The target is a WGR domain-containing protein from Candidatus Accumulibacter.

Target sequence: MRVRWETSTRYYEVRLMRDLLQDWVLVVSRGGKTSRLGALRTLFVSSEEEGMKMIEALEKVRTRRGYVRVPV

Starting nanobody, numbered sequentially along the chain: QVQLQESGGGLVQPGGSLRLSCAASGSTISSYQLGWYRQAPGKQRELVAAINTGGGTYYADSVKGRFTISRDNAKNTVYLQMNSLKPEDTAVYYCTAFYAVTNRYYWGQGTQVTVSS

Computed backbone of the complex, before any changes:
């Protein structure tokens, strides 16, 4: 599952997937849309369901901070 | 299922203004992110403006300062005020609604905007 939010100048994208060891991970990619200096972060989650709950919480925070959801 | 109907398109001179409206039916829009896309002939559809459920707005660089998106949840309607129109703004404009609960986008049929002398 991949989800992306944007402002006019910034992006925030998350991917919920399995890694090579079949563990659930949330891969976060964020930064400025015109910058080469974006950040990448990998978080382990205990299950797909917990990963989905984290994405739901991120959507609430991104919405409050003025991001809009965009198609991926 | 929400259904969307755009109106307010037409022919306008460069520097002119138009206001697009998008009336929603079948659901209330209060829990939807609303937006406007446009597509010119031979070009990809692009996001022009969006307004999230909390009132946060997005504008493409090409329209910042000229276009304003707004929503009226009581009238179940989203608007796009377009000022200082340029020939490059000529396109079919589509209203969109995004419902996060189902992860689904809904689209109107489009309204033509033509900016020409």
């Amino acid at each position: 599952m991949r989800v992306r939010w944007e402002t006019s100048t910034r992006y925030y994208e998350v991917r919920l997937m399995r890694d090579l060891l079949q563990d659930w991970v949330l891969v976060v990619s964020r930064g400025g849309k015109t910058s080469r200096l974006g950040a990448l972060r990998t978080l382990f989650v205990s299950s797909e369901e917990e990963g989905m709950k984290m994405i739901e919480a991120l959507e609430k925070v991104r919405t409050r901070r003025g991001y809009v959801r965009v198609p991926v | 299922q929400v259904q969307l109907q755009e109106s307010g398109g037409g022919l306008v001179q460069p520097g002119g203004s138009l206001r697009l409206s998008c009336a929603a039916s079948g659901s209330t829009i209060s829990s939807y992110q609303l937006g406007w896309y446009r597509q010119a002939p031979g070009k990809q559809r692009e996001l022009v403006a969006a307004i999230n459920t909390g009132g946060g707005t997005y504008y493409a660089d090409s329209v910042k300062g000229r276009f304003t998106i707004s929503r009226d949840n009581a009238k179940n309607t989203v608007y796009l005020q377009m000022n200082s129109l340029k020939p490059e703004d000529t396109a079919v404009y589509y209203c969109t609604a995004f419902y996060a609960v189902t992860n689904r986008y809904y689209w109107g049929q489009g309204t033509q905007v033509t900016v020409s002398s």

All structures and effects on binding are computational predictions, not measurements.

## Variant 1: N52D

When N52D is introduced into the starting design, predicted binding weakens. The binder's Asn52, in CDR2, hydrogen-bonds to the target backbone at Thr63 and Tyr67 and packs against Thr63. The variant has no reliable pose, possibly because aspartate keeps the shape of asparagine but cannot donate hydrogen bonds. The starting sequence remains the working design.

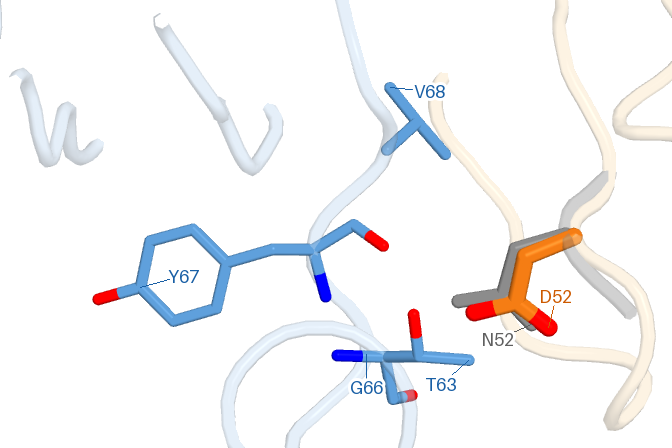
N52D overlaid on the earlier pose near Thr63 and Tyr67, with the old side chain gray, the new one orange and target residues blue. In every panel, a dashed line is a polar contact in that particular model; only those that persist from model to model count as bonds in the text.

## Variant 2: A50H

A50H leaves the nanobody a weaker predicted binder. Its Ala50, in CDR2, rests against the target's Val68. With histidine the complex cannot be placed confidently, which suggests little room for a polar ring. The mutation is dropped.

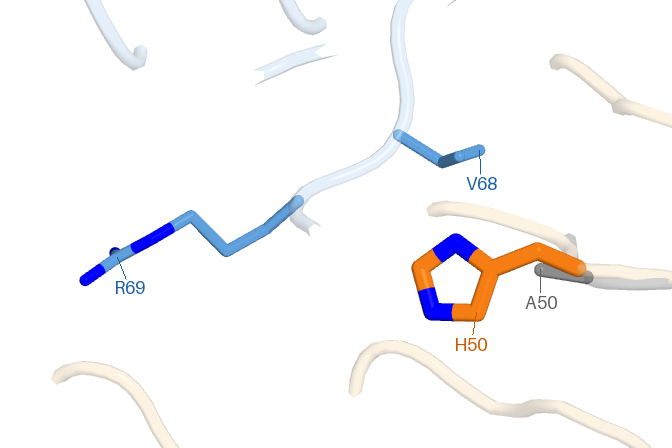
A50H overlaid on the earlier pose, near target Val68 and Arg69.

## Variant 3: Y58K

Set against the working design, Y58K is predicted to be inferior. The binder's Tyr58, in CDR2, lies across target Glu6, Thr7, Ser8 and Val68. Lysine yields no dependable pose and is discarded. Its flexible, charged chain probably cannot replace the ring's broad packing surface.

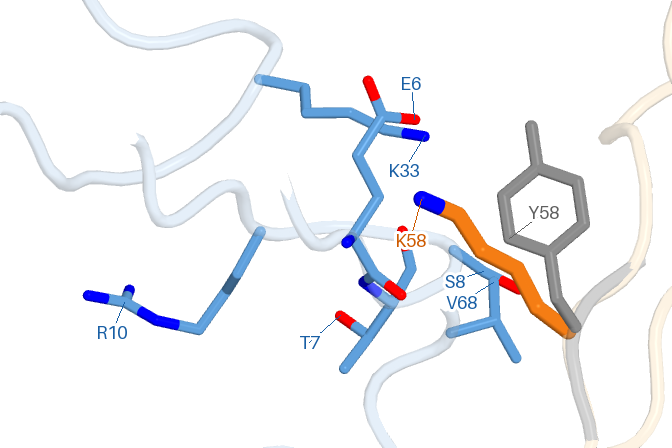
Y58K overlaid on the earlier pose, near target Glu6, Thr7, Ser8 and Val68.

## Variant 4: F98Y

With F98Y introduced, predicted binding improves. The binder's Phe98, in CDR3, packs only on the target's Arg69, whereas tyrosine packs on and hydrogen-bonds to both Arg69 and the helix residue Glu59. The added hydroxyl seems well suited to these charged neighbors. The binder's framework residue Leu47 also gains contact with target Val70. F98Y enters the working design.

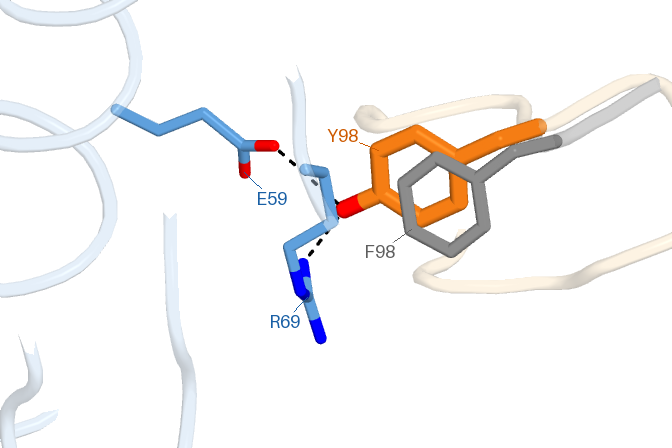
F98Y with target Glu59 and Arg69.

## Variant 5: Y98T

Y98T lowers the expected binding strength. No convincing pose replaces the one in which the binder's Tyr98 engages target Glu59 and Arg69. Threonine retains a hydroxyl but likely lacks the reach to serve both, so tyrosine stays.

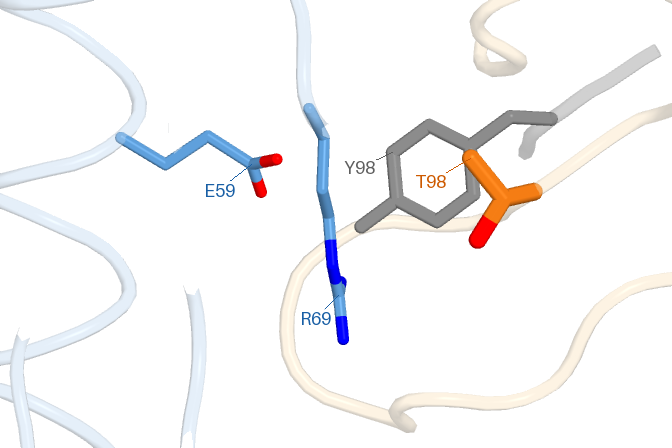
Y98T with target Glu59 and Arg69.

## Variant 6: N52S

Compared with the working design, N52S is predicted to be far inferior, and its pose is uncertain. Serine can donate a hydrogen bond but is probably too short to bridge the target backbone at Thr63 and Tyr67 as asparagine does. The binder keeps Asn52.

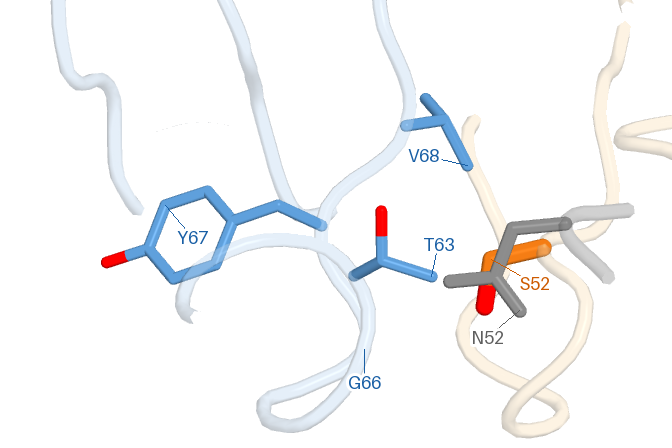
N52S near target Thr63, Gly66, Tyr67 and Val68.

## Variant 7: Q33I

When Q33I is introduced, modelled binding weakens sharply. The binder's Gln33, in CDR1, packs on target Val68 and Arg69 and hydrogen-bonds to the Arg69 backbone. Isoleucine gives no reliable pose, plausibly because its side chain cannot make that bond, and is rejected.

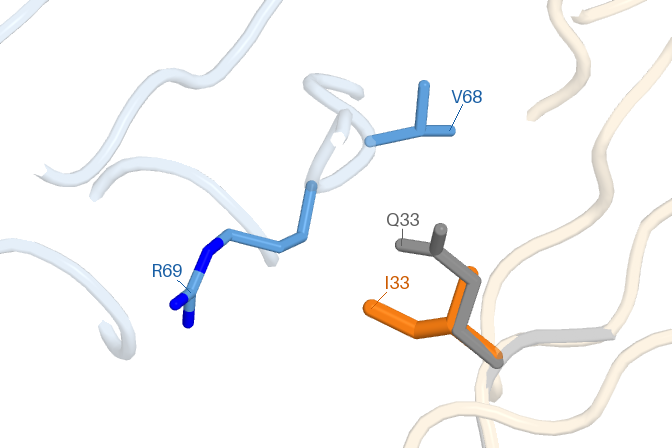
Q33I overlaid on the earlier pose, near target Val68 and Arg69.

## Variant 8: Q33L

Q33L makes the nanobody a much weaker predicted binder, again without a settled pose. Leucine branches farther from the backbone than isoleucine, so the shared result points more to the lost hydrogen bond with target Arg69 than to one awkward shape. The binder retains Gln33.

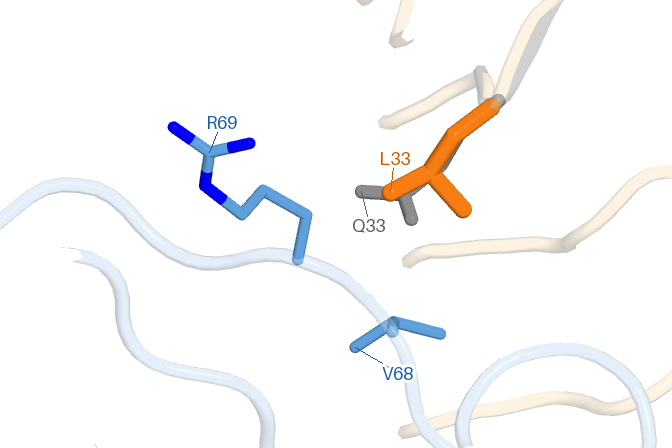
Q33L overlaid on the earlier pose, near target Val68 and Arg69.

## Variant 9: Y58E

Against the working design, Y58E is computed to bind far less well. The binder's Tyr58 at this stage packs on target Thr7, Ser8 and Val68, while glutamate leaves the pose unresolved and is not kept. Since both charges fare poorly here, losing the ring is the likely common cause, perhaps compounded by repulsion from target Glu6.

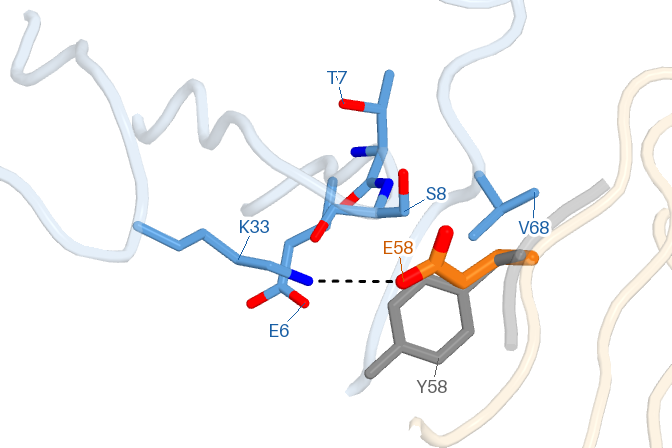
Y58E near target Glu6, Thr7, Ser8 and Val68.

## Variant 10: Y58W

When Y58W is introduced, predicted binding improves greatly. Tryptophan gives up tyrosine's contacts with target Thr7 and Ser8, keeps Val68, packs on Glu6 and Val70, and hydrogen-bonds to Glu6. The indole appears to suit this patch by covering both valines while offering an NH donor. Nearby, the binder's Leu47 takes over from its Tyr37 in packing on target Pro71, and its Ala50 eases away from target Val68. Y58W joins F98Y in the working design.

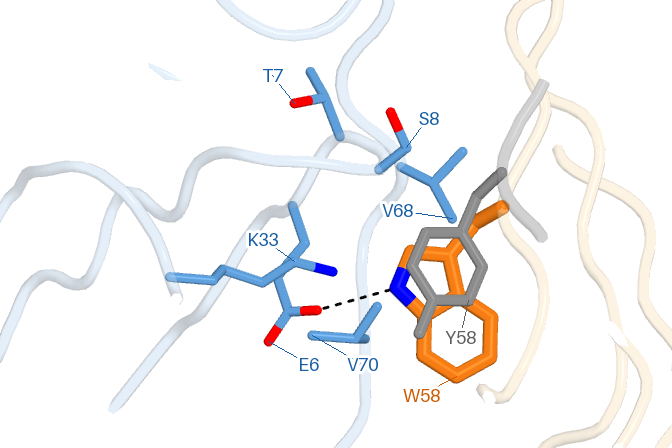
Y58W with target Glu6, Thr7, Ser8, Val68 and Val70.

## Variant 11: Y98T

Y98T, now alongside the binder's Trp58, leaves a weaker predicted binder. This time a pose holds: threonine hydrogen-bonds to target Arg69 but loses tyrosine's packing there and all contact with Glu59.

The binder's Asn52 gains packing on target Val68, its Ala100 a backbone hydrogen bond to Arg69, and its Val101 packing on Ile55. However, its Gln33 stops packing on target Val68, and its Asn52 loses the bond to Thr63. The rearrangement apparently cannot compensate for the missing ring, and Tyr98 is retained.

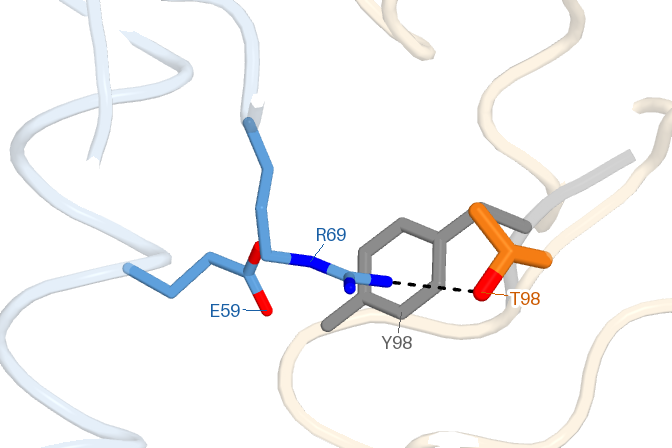
Y98T with target Glu59 and Arg69.

## Variant 12: N103L

Set against the working design, N103L is about equal in predicted binding. At this CDR3 position, asparagine's hydrogen bond to target Arg69 gives way to leucine packing on target Met1. The bond seems replaceable by a nonpolar contact, but the working design is unchanged.

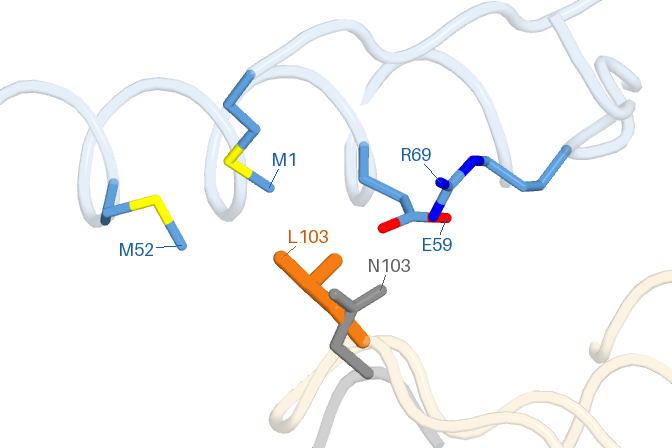
N103L with target Met1, Met52, Glu59 and Arg69.

## Variant 13: A50Q and N52D

When A50Q and N52D are introduced together, expected binding falls steeply and no credible pose emerges. The binder's Ala50 only grazes target Val68, but glutamine could crowd it, while aspartate removes the donor for the target backbone at Thr63 and Tyr67. N52D is unfavorable alone, so the effect of A50Q is unknown. Neither is kept.

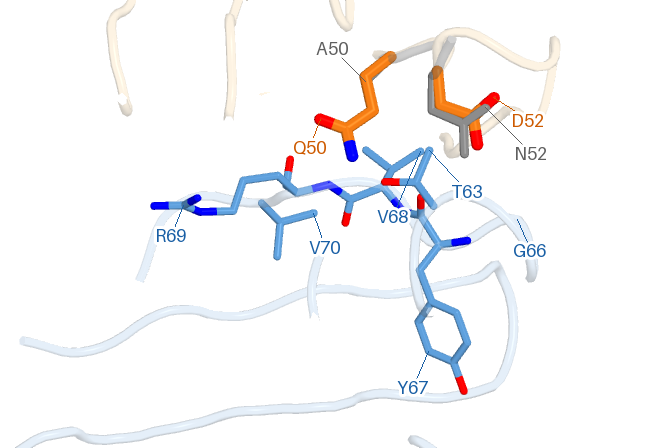
A50Q and N52D overlaid on the earlier pose, near target Thr63, Tyr67 and Val68.

## Variant 14: N52R

N52R leaves a much weaker predicted binder with no reliable placement, and is discarded. Arginine has donors but is probably too long to reproduce asparagine's bonds to target Thr63 and Tyr67. Its charge may also be unwelcome near target Arg62, Arg64 and Arg65.

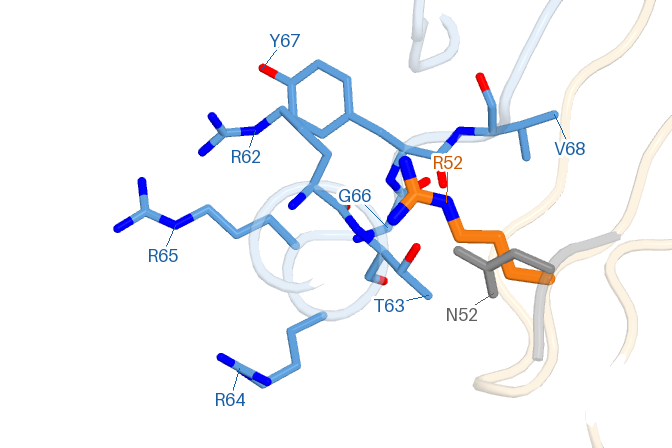
N52R overlaid on the earlier pose, near target Arg62, Thr63, Arg64, Arg65 and Tyr67.

## Variant 15: N52G and Y105Q

The variant combining N52G and Y105Q is predicted to be far inferior to the working design, and its pose is undetermined. Glycine removes the side chain that bonds to target Thr63 and Tyr67, whereas the binder's Tyr105, in CDR3, by now only brushes target Arg69. N52G is the likelier cause, although the two are not separated. Both are dropped.

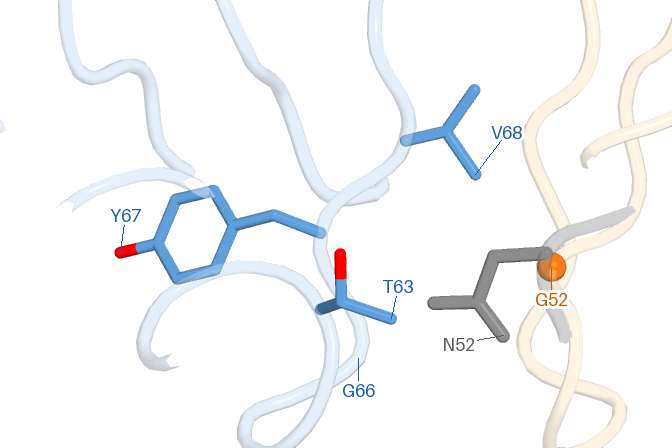
N52G overlaid on the earlier pose, near target Thr63, Gly66, Tyr67 and Val68.

## Variant 16: N52D and G56D

With N52D and G56D introduced, modelled binding is greatly weakened and the pose is again unreliable. The binder's Gly56, in CDR2, lightly touches target Gly66 and Val68, where a side chain might not fit. Its role cannot be separated from the loss of the binder's Asn52, and neither mutation is carried forward.

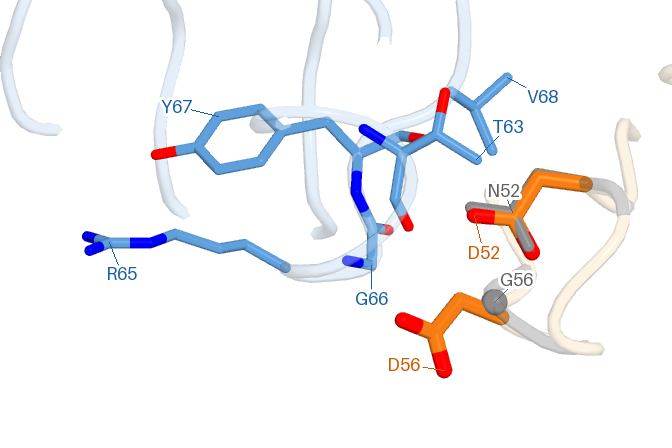
N52D and G56D overlaid on the earlier pose, near target Thr63, Gly66, Tyr67 and Val68.

## Variant 17: T53S and N103W

T53S with N103W makes the nanobody a stronger predicted binder. At CDR2 position 53, threonine and serine both make only marginal contact with target Thr63. At the binder's position 103, tryptophan trades asparagine's bond to target Arg69 for packing on Met1 and the helix residues Met52, Ile55 and Glu56, plus a hydrogen bond to Glu59. The binder's Ala50 also regains packing on target Val68. The contacts point to tryptophan, which reaches more of the surface than leucine does, but neither mutation is tested alone. Both are kept.

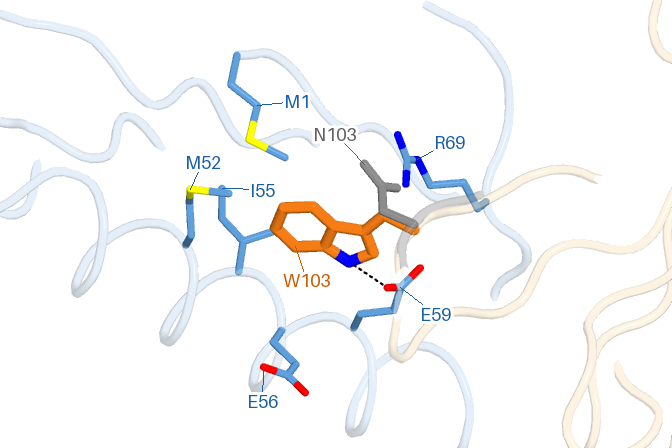
N103W with target Met1, Met52, Ile55, Glu56, Glu59 and Arg69.

## Final design and target preferences

The best design carries T53S, Y58W, F98Y and N103W. Its interface is modelled with confidence, and its predicted binding is far better than that of the starting nanobody.

Final sequence: QVQLQESGGGLVQPGGSLRLSCAASGSTISSYQLGWYRQAPGKQRELVAAINSGGGTWYADSVKGRFTISRDNAKNTVYLQMNSLKPEDTAVYYCTAYYAVTWRYYWGQGTQVTVSS

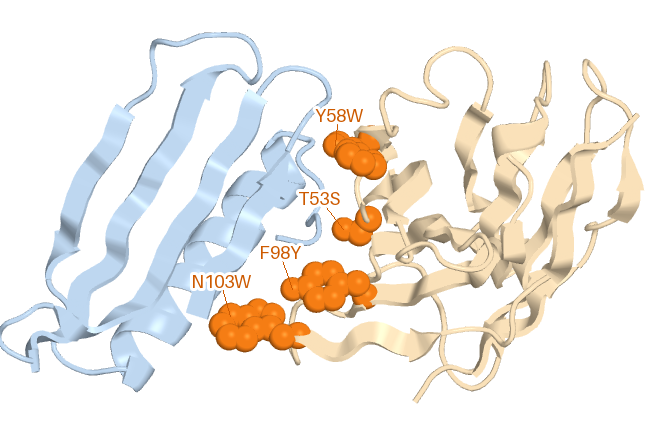
The final complex, with the target pale blue, the binder pale orange and the mutated side chains as orange spheres.

The predictions favor amides of the right length against the target's exposed backbone: the binder's Gln33 at target Arg69, and its Asn52 at target Thr63 and Tyr67. They also favor aromatic side chains that both pack and donate a hydrogen bond to a glutamate. The binder's Trp58 does this at target Glu6, Val68 and Val70, and its Tyr98 at target Glu59 and Arg69. Its Trp103 does so at target Glu59 and the patch around Met52, though its benefit is seen only together with T53S. The binder's small Ala50 and nonpolar Leu47 complete the packing on target Val68, Val70 and Pro71.

In the binder, the predictions argue against aliphatic replacements at position 33, any tested substitute for Asn52, a bulky residue such as histidine at 50, charged chains at 58, and a short side chain at 98.